# A minibinder against a polymerase beta nucleotidyltransferase domain-containing protein

The target sequence: MIEEVVEELKLYPWIIAVYLFGSQATGKAKPYSDYDICVITEPKITKAQRREILSFSSRKIDISIFWDLPIYIRFRVLSEGKPLFVRDEKKLHRIKARAFKEYWDFKPLLERHLKRVLSNV

The starting binder, 64 residues long: NKLTEKQFIEGLTQAISEYSTSASYFAIVIKNADSKEDKEELKKEFREIRRAFLSQVKFLFDNA

The site was a helical surface of the target, from Phe75 to Leu118, where aromatic residues such as Phe100 and Trp104 lay among lysines and arginines. Binder helix 1 ran past the target's His93, Ala97 and Phe100, while helix 2 followed Lys101 toward Lys115. Every structure and binding effect described here was predicted by computer, and none was measured.

Each round made one or more replacements in the parent sequence, meaning the best design up to that point.

## The two helices and the surface around target Trp104

Round 1, T21I/A52H/Q56W, outperformed the starting design in silico and became the parent sequence. On helix 1, Ile21 kept threonine's contacts with target Ser79 and Phe100. On helix 2, Ala52 had only grazed target Trp104, whereas His52 lay against Trp104 and Pro108 and hydrogen-bonded to Asp105. Trp56 traded glutamine's hydrogen bond to target Lys107 for packing across Lys107, Leu110, Glu111 and Leu114. Larger side chains probably buried more surface, though no single replacement could be credited.

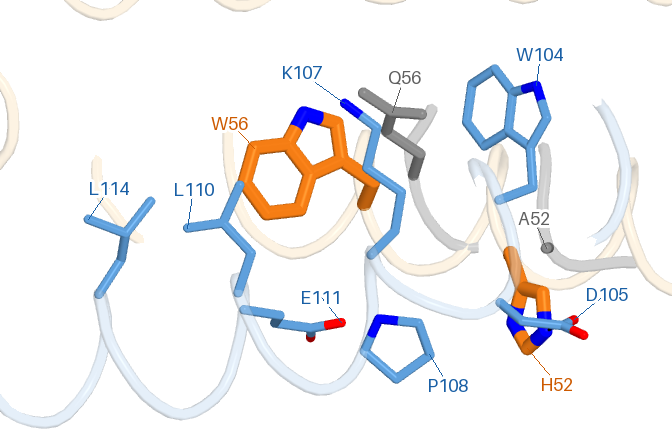
Q56W and A52H near target Trp104, Asp105, Pro108 and Leu114, with old side chains gray, new ones orange and target residues blue. Only one of the repeated predictions is pictured each time, with dashes for its possible hydrogen bonds; only those that persist from model to model count as bonds in the text.

Round 2 tried F26Y/I49F and gave a far poorer predicted binder. In the parent sequence, binder Phe26 rested on target Ala97, and Ile49 on Lys101 and Trp104. The variant could not be placed reliably on the target. Either enlargement might have crowded the interface.

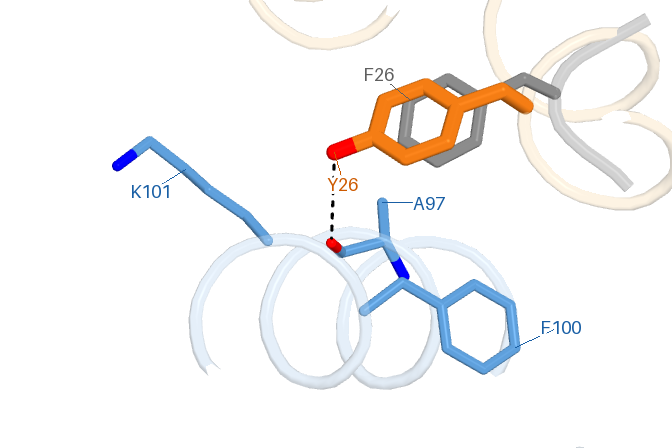
F26Y beside target Ala97, Phe100 and Lys101.

With E18M/F59T/N63E in round 3, predicted binding stayed about level, and the parent sequence was retained. Binder Met18 still touched target Phe75, Tyr103 and Trp104, but lacked glutamate's hydrogen bond to Tyr103 and salt bridge to Lys107. Thr59 and Glu63 let go of the target's Glu111-to-Leu118 stretch. Those contacts were perhaps dispensable, or their loss was offset.

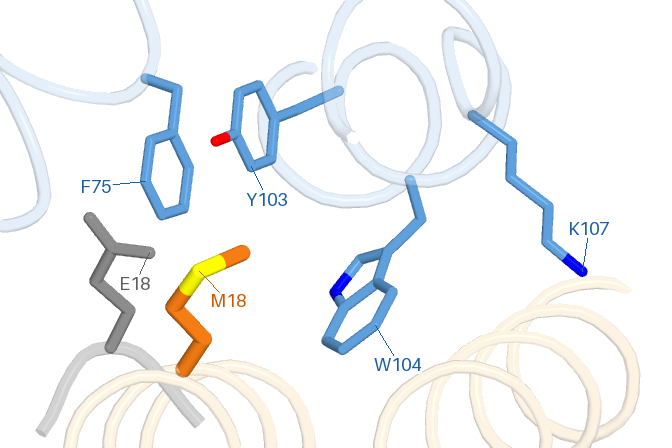
E18M among target Phe75, Tyr103, Trp104 and Lys107.

Round 4 brought A15V/F59L, a better predicted binder that was carried forward. Binder Ala15 had scarcely reached target Trp104, and valine's extra methyl groups now packed against it. Leu59 kept phenylalanine's contacts with target Glu111, Leu114 and Lys115 but fell short of Leu118. Fuller coverage of the tryptophan was a plausible, unproven explanation.

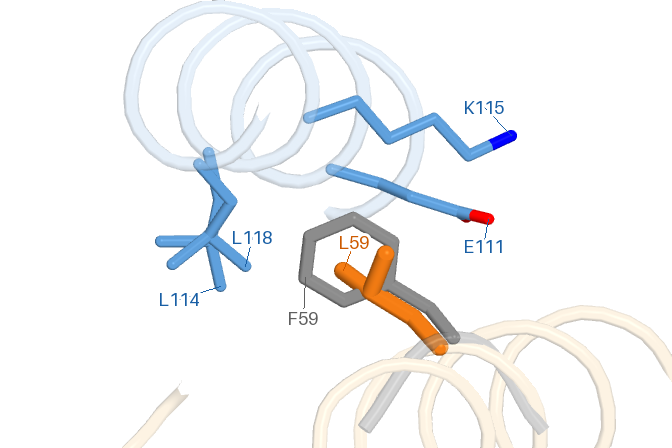
F59L alongside target Glu111, Leu114, Lys115 and Leu118.

## Helix 1 and the following loop, facing target His93 to Phe100

In round 5, F26L underperformed the parent sequence by a wide margin in silico. Leucine only brushed target Ala97, on which the ring had rested. Packing also disappeared between binder Ile21 and target Phe100, Val29 and Ala97, and Glu48 and Lys101. A small alanine leaves room for a broad partner, and the ring may have seated the whole helix there.

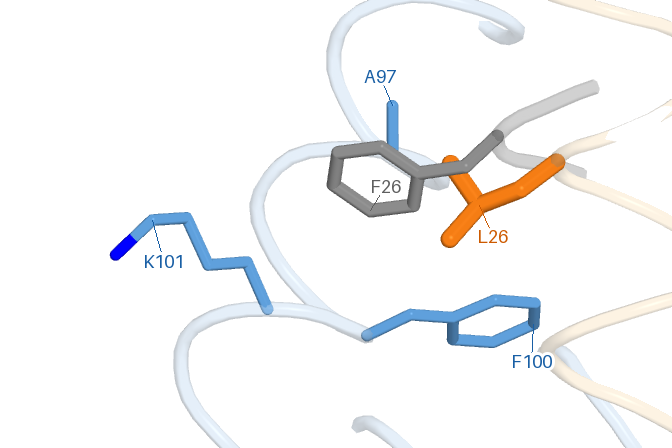
F26L next to target Ala97, Phe100 and Lys101.

A33Y, in round 6, was a much poorer predicted binder. This binder loop position went from marginal contact with target Arg94 to packing against it, while binder Glu48 lost its packing on target Lys101. Tyrosine often pairs well with arginine, and these contacts did not readily explain so large a drop.

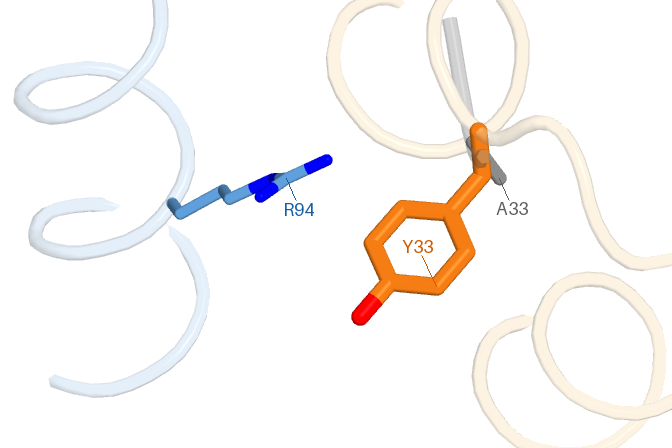
A33Y near target Arg94.

Round 7 tested Y25D, which outperformed the parent sequence in silico and took its place. Like tyrosine, binder Asp25 touched target His93, Lys96 and Phe100, but it added hydrogen bonds to His93 and the backbone of Ala97. Binder Val29 also gained contact with target Arg94. The smaller side chain may have let helix 1 settle closer.

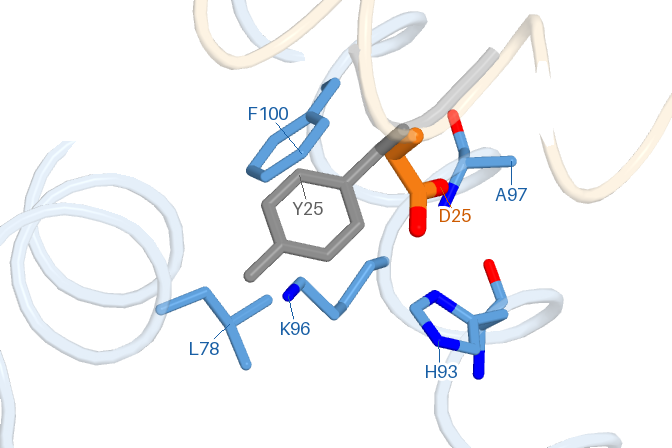
Y25D among target His93, Lys96, Ala97 and Phe100.

## Helix 2 and target Arg94 to Leu118

Round 8 restored a starting residue with L59F and made no appreciable difference in silico, so leucine stayed. Binder Phe59 regained target Leu118, as did binder Leu3, without evident benefit. This suggested that A15V had supplied the gain in round 4, although the background had since changed.

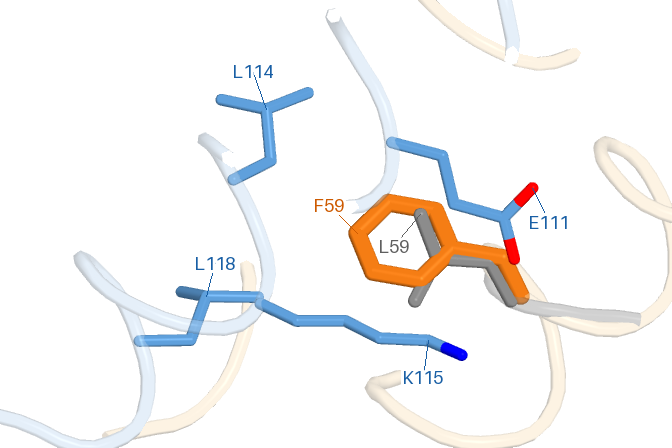
L59F alongside target Glu111, Leu114, Lys115 and Leu118.

The round 9 pair, L42F/E48R, underperformed heavily in silico. Binder Phe42 packed on target Arg94, which leucine had hardly reached. Glu48 had formed a salt bridge with target Lys101 while sitting near the like-charged Asp105, and Arg48 switched to pairing with Asp105. Meanwhile, binder Glu45 lost its salt bridge to target Arg98, and His52 its contact with Pro108. Added bulk or a positive charge near Lys101 may have disturbed helix 2.

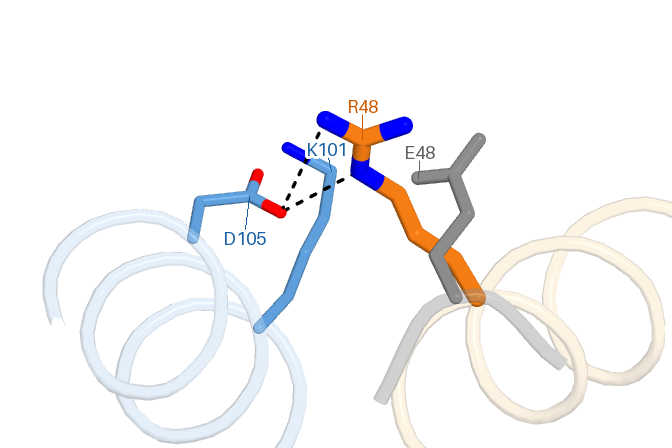
E48R by target Lys101 and Asp105.

## Contacts across both helices and the amino terminus

Round 10 combined I21T/D25N/W56R into a far poorer predicted binder. No dependable binding arrangement emerged. The replacements had altered the binder's contact with target Ser79 and Phe100, neutralized Asp25, and put a positive charge where Trp56 had met target Lys107 and Leu110. Repulsion from that lysine was one possible cause among several.

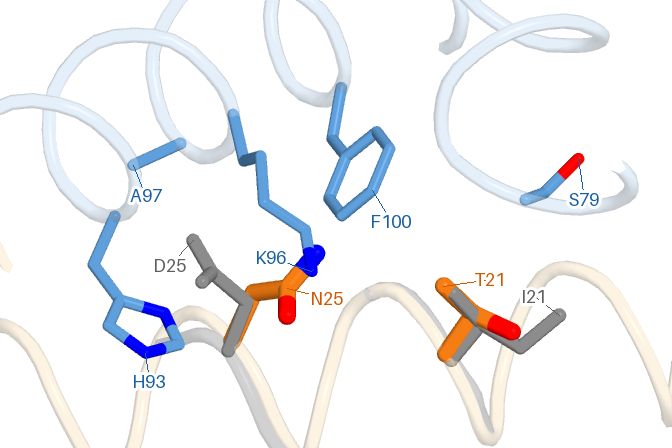
D25N and I21T laid onto the earlier design's pose, near target Ser79, His93, Lys96, Ala97 and Phe100.

N1M/E45D/E48D, in round 11, roughly matched the parent sequence in silico and was not adopted. Binder Met1 touched target Leu118, as asparagine had, and added a backbone hydrogen bond. Asp45 lost glutamate's salt bridge to target Arg98, while Asp48 preserved the one to Lys101. Shorter acids thus appeared tolerable in this combination.

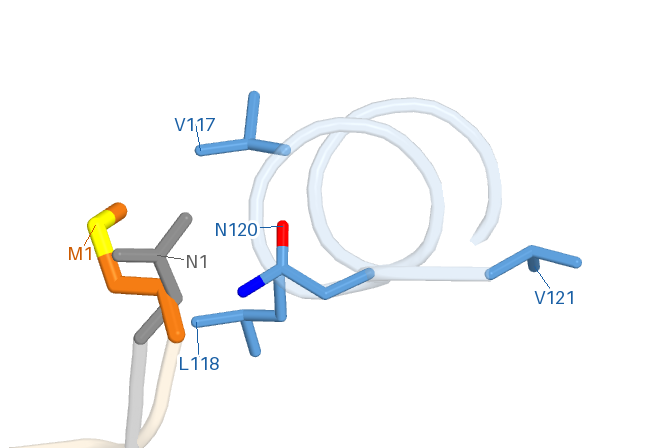
N1M near target Val117, Leu118, Asn120 and Val121.

## The middle of helix 1 and target Ala97

Round 12 introduced N1G/D25E/F26L and underperformed sharply in silico. Binder Gly1 lost hold of target Leu118. Glu25 exchanged the hydrogen bond to the target's Ala97 backbone for packing on that residue and gained a salt bridge to Lys96. Leu26 still touched Ala97, but given round 5, the missing ring was the leading suspect.

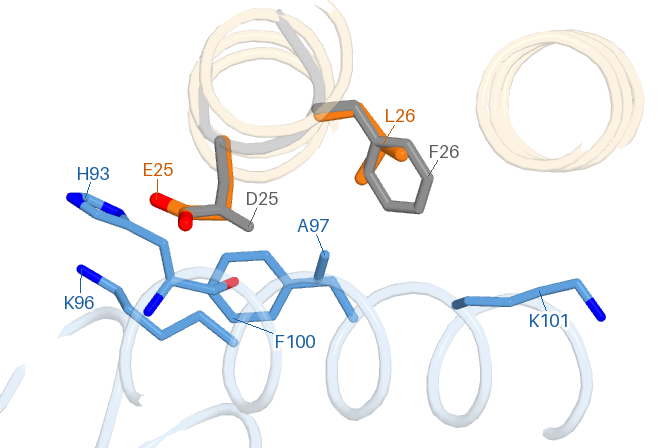
D25E and F26L facing target His93, Lys96, Ala97, Phe100 and Lys101.

F26D alone, in round 13, yielded a much poorer predicted binder. With the ring over target Ala97 gone, the complex could not be modelled with confidence. A short, charged side chain probably could neither fill that space nor tolerate burial against a methyl group.

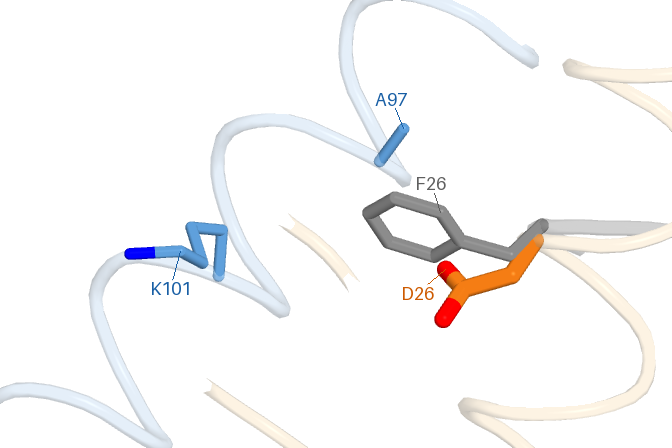
F26D laid onto the earlier design's pose, beside target Ala97 and Lys101.

In round 14, F26I/I28A/E45Y fell far below the parent sequence in silico. Its placement on the target was uncertain. It removed the binder's ring at position 26, trimmed the Ile28 that had touched target His93, and eliminated the charge that had paired with target Arg98. The result fitted a need for Phe26 without isolating it.

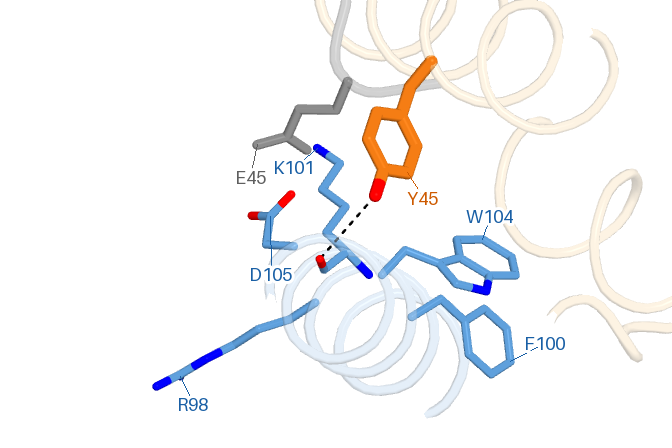
E45Y near target Arg98, Lys101, Trp104 and Asp105.

Round 15 tried D25I, a better predicted binder that became the parent sequence. Binder Ile25 gave up aspartate's hydrogen bonds and its contact with target His93, and packed on Lys96, Ala97 and Phe100. Those hydrogen bonds were evidently not essential. Both aspartate and isoleucine were smaller than the original tyrosine and reached Ala97, suggesting that compact fit mattered, with isoleucine better matching the nonpolar surface.

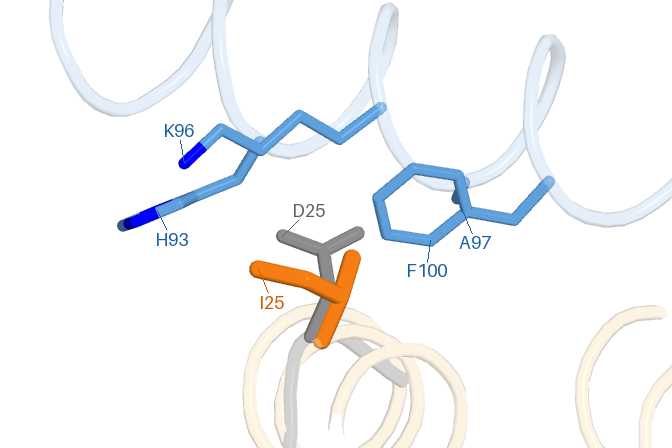
D25I among target His93, Lys96, Ala97 and Phe100.

I21Q/F26L, in round 16, underperformed the parent sequence in silico and was set aside. Binder Gln21 kept isoleucine's contact with target Ser79 but lost Phe100, while Leu26 remained against Ala97. The drop was plain, though milder than earlier ones involving F26L, and the contacts did not show why.

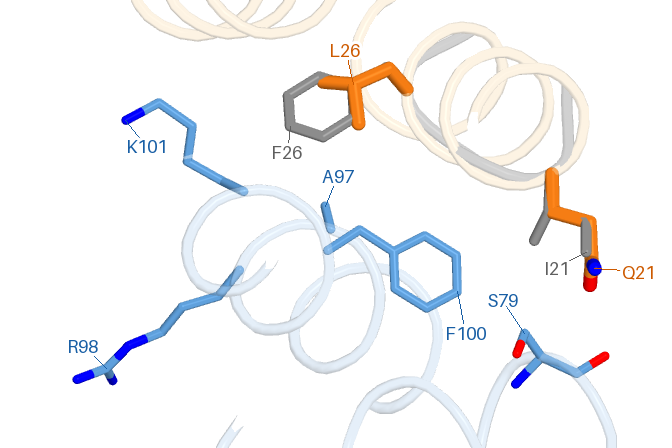
I21Q and F26L near target Ser79, Ala97, Phe100 and Lys101.

## The whole interface

The best design came from round 15: NKLTEKQFIEGLTQVISEYSISASIFAIVIKNADSKEDKEELKKEFREIRRHFLSWVKLLFDNA

It carried A15V/T21I/Y25I/A52H/Q56W/F59L and was a far better predicted binder than the start, with a confidently modelled interface.

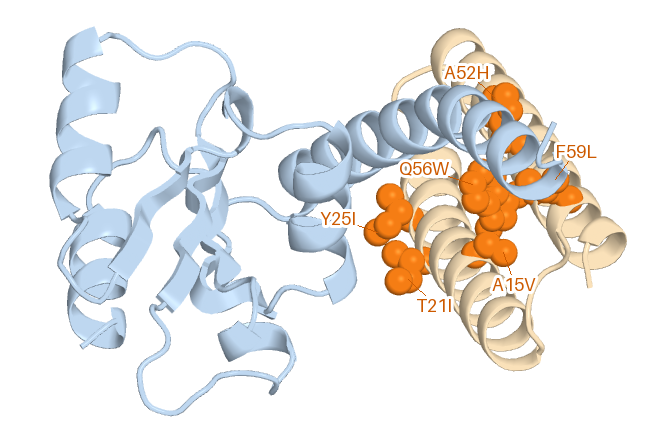
The final complex, with the target pale blue, the binder pale orange and side chains that differ from the start as orange spheres.

The predictions favored a closely fitted, largely nonpolar core. The clearest preferences were on binder helix 1: phenylalanine at 26 over target Ala97, and a compact hydrophobic residue at 25 against Lys96, Ala97 and Phe100. Binder Val15, Ile21, His52 and Trp56, each introduced with other replacements, extended the favored packing over target Phe100, Trp104, Pro108 and Leu114. Binder Tyr19, Ser22 and Phe53 also met Trp104 but were never varied.

Around that core, the favored design paired binder acids at 18, 45 and 48 with the target's lysines and arginines, although not every salt bridge seemed necessary. Position 59 accepted leucine or phenylalanine, and extra contact with target Leu118 brought no clear predicted gain. The predictions argued against replacing binder Phe26 or putting tyrosine at 33 and, less certainly, against bulkier residues at 42 and 49 or arginine at 48 and 56.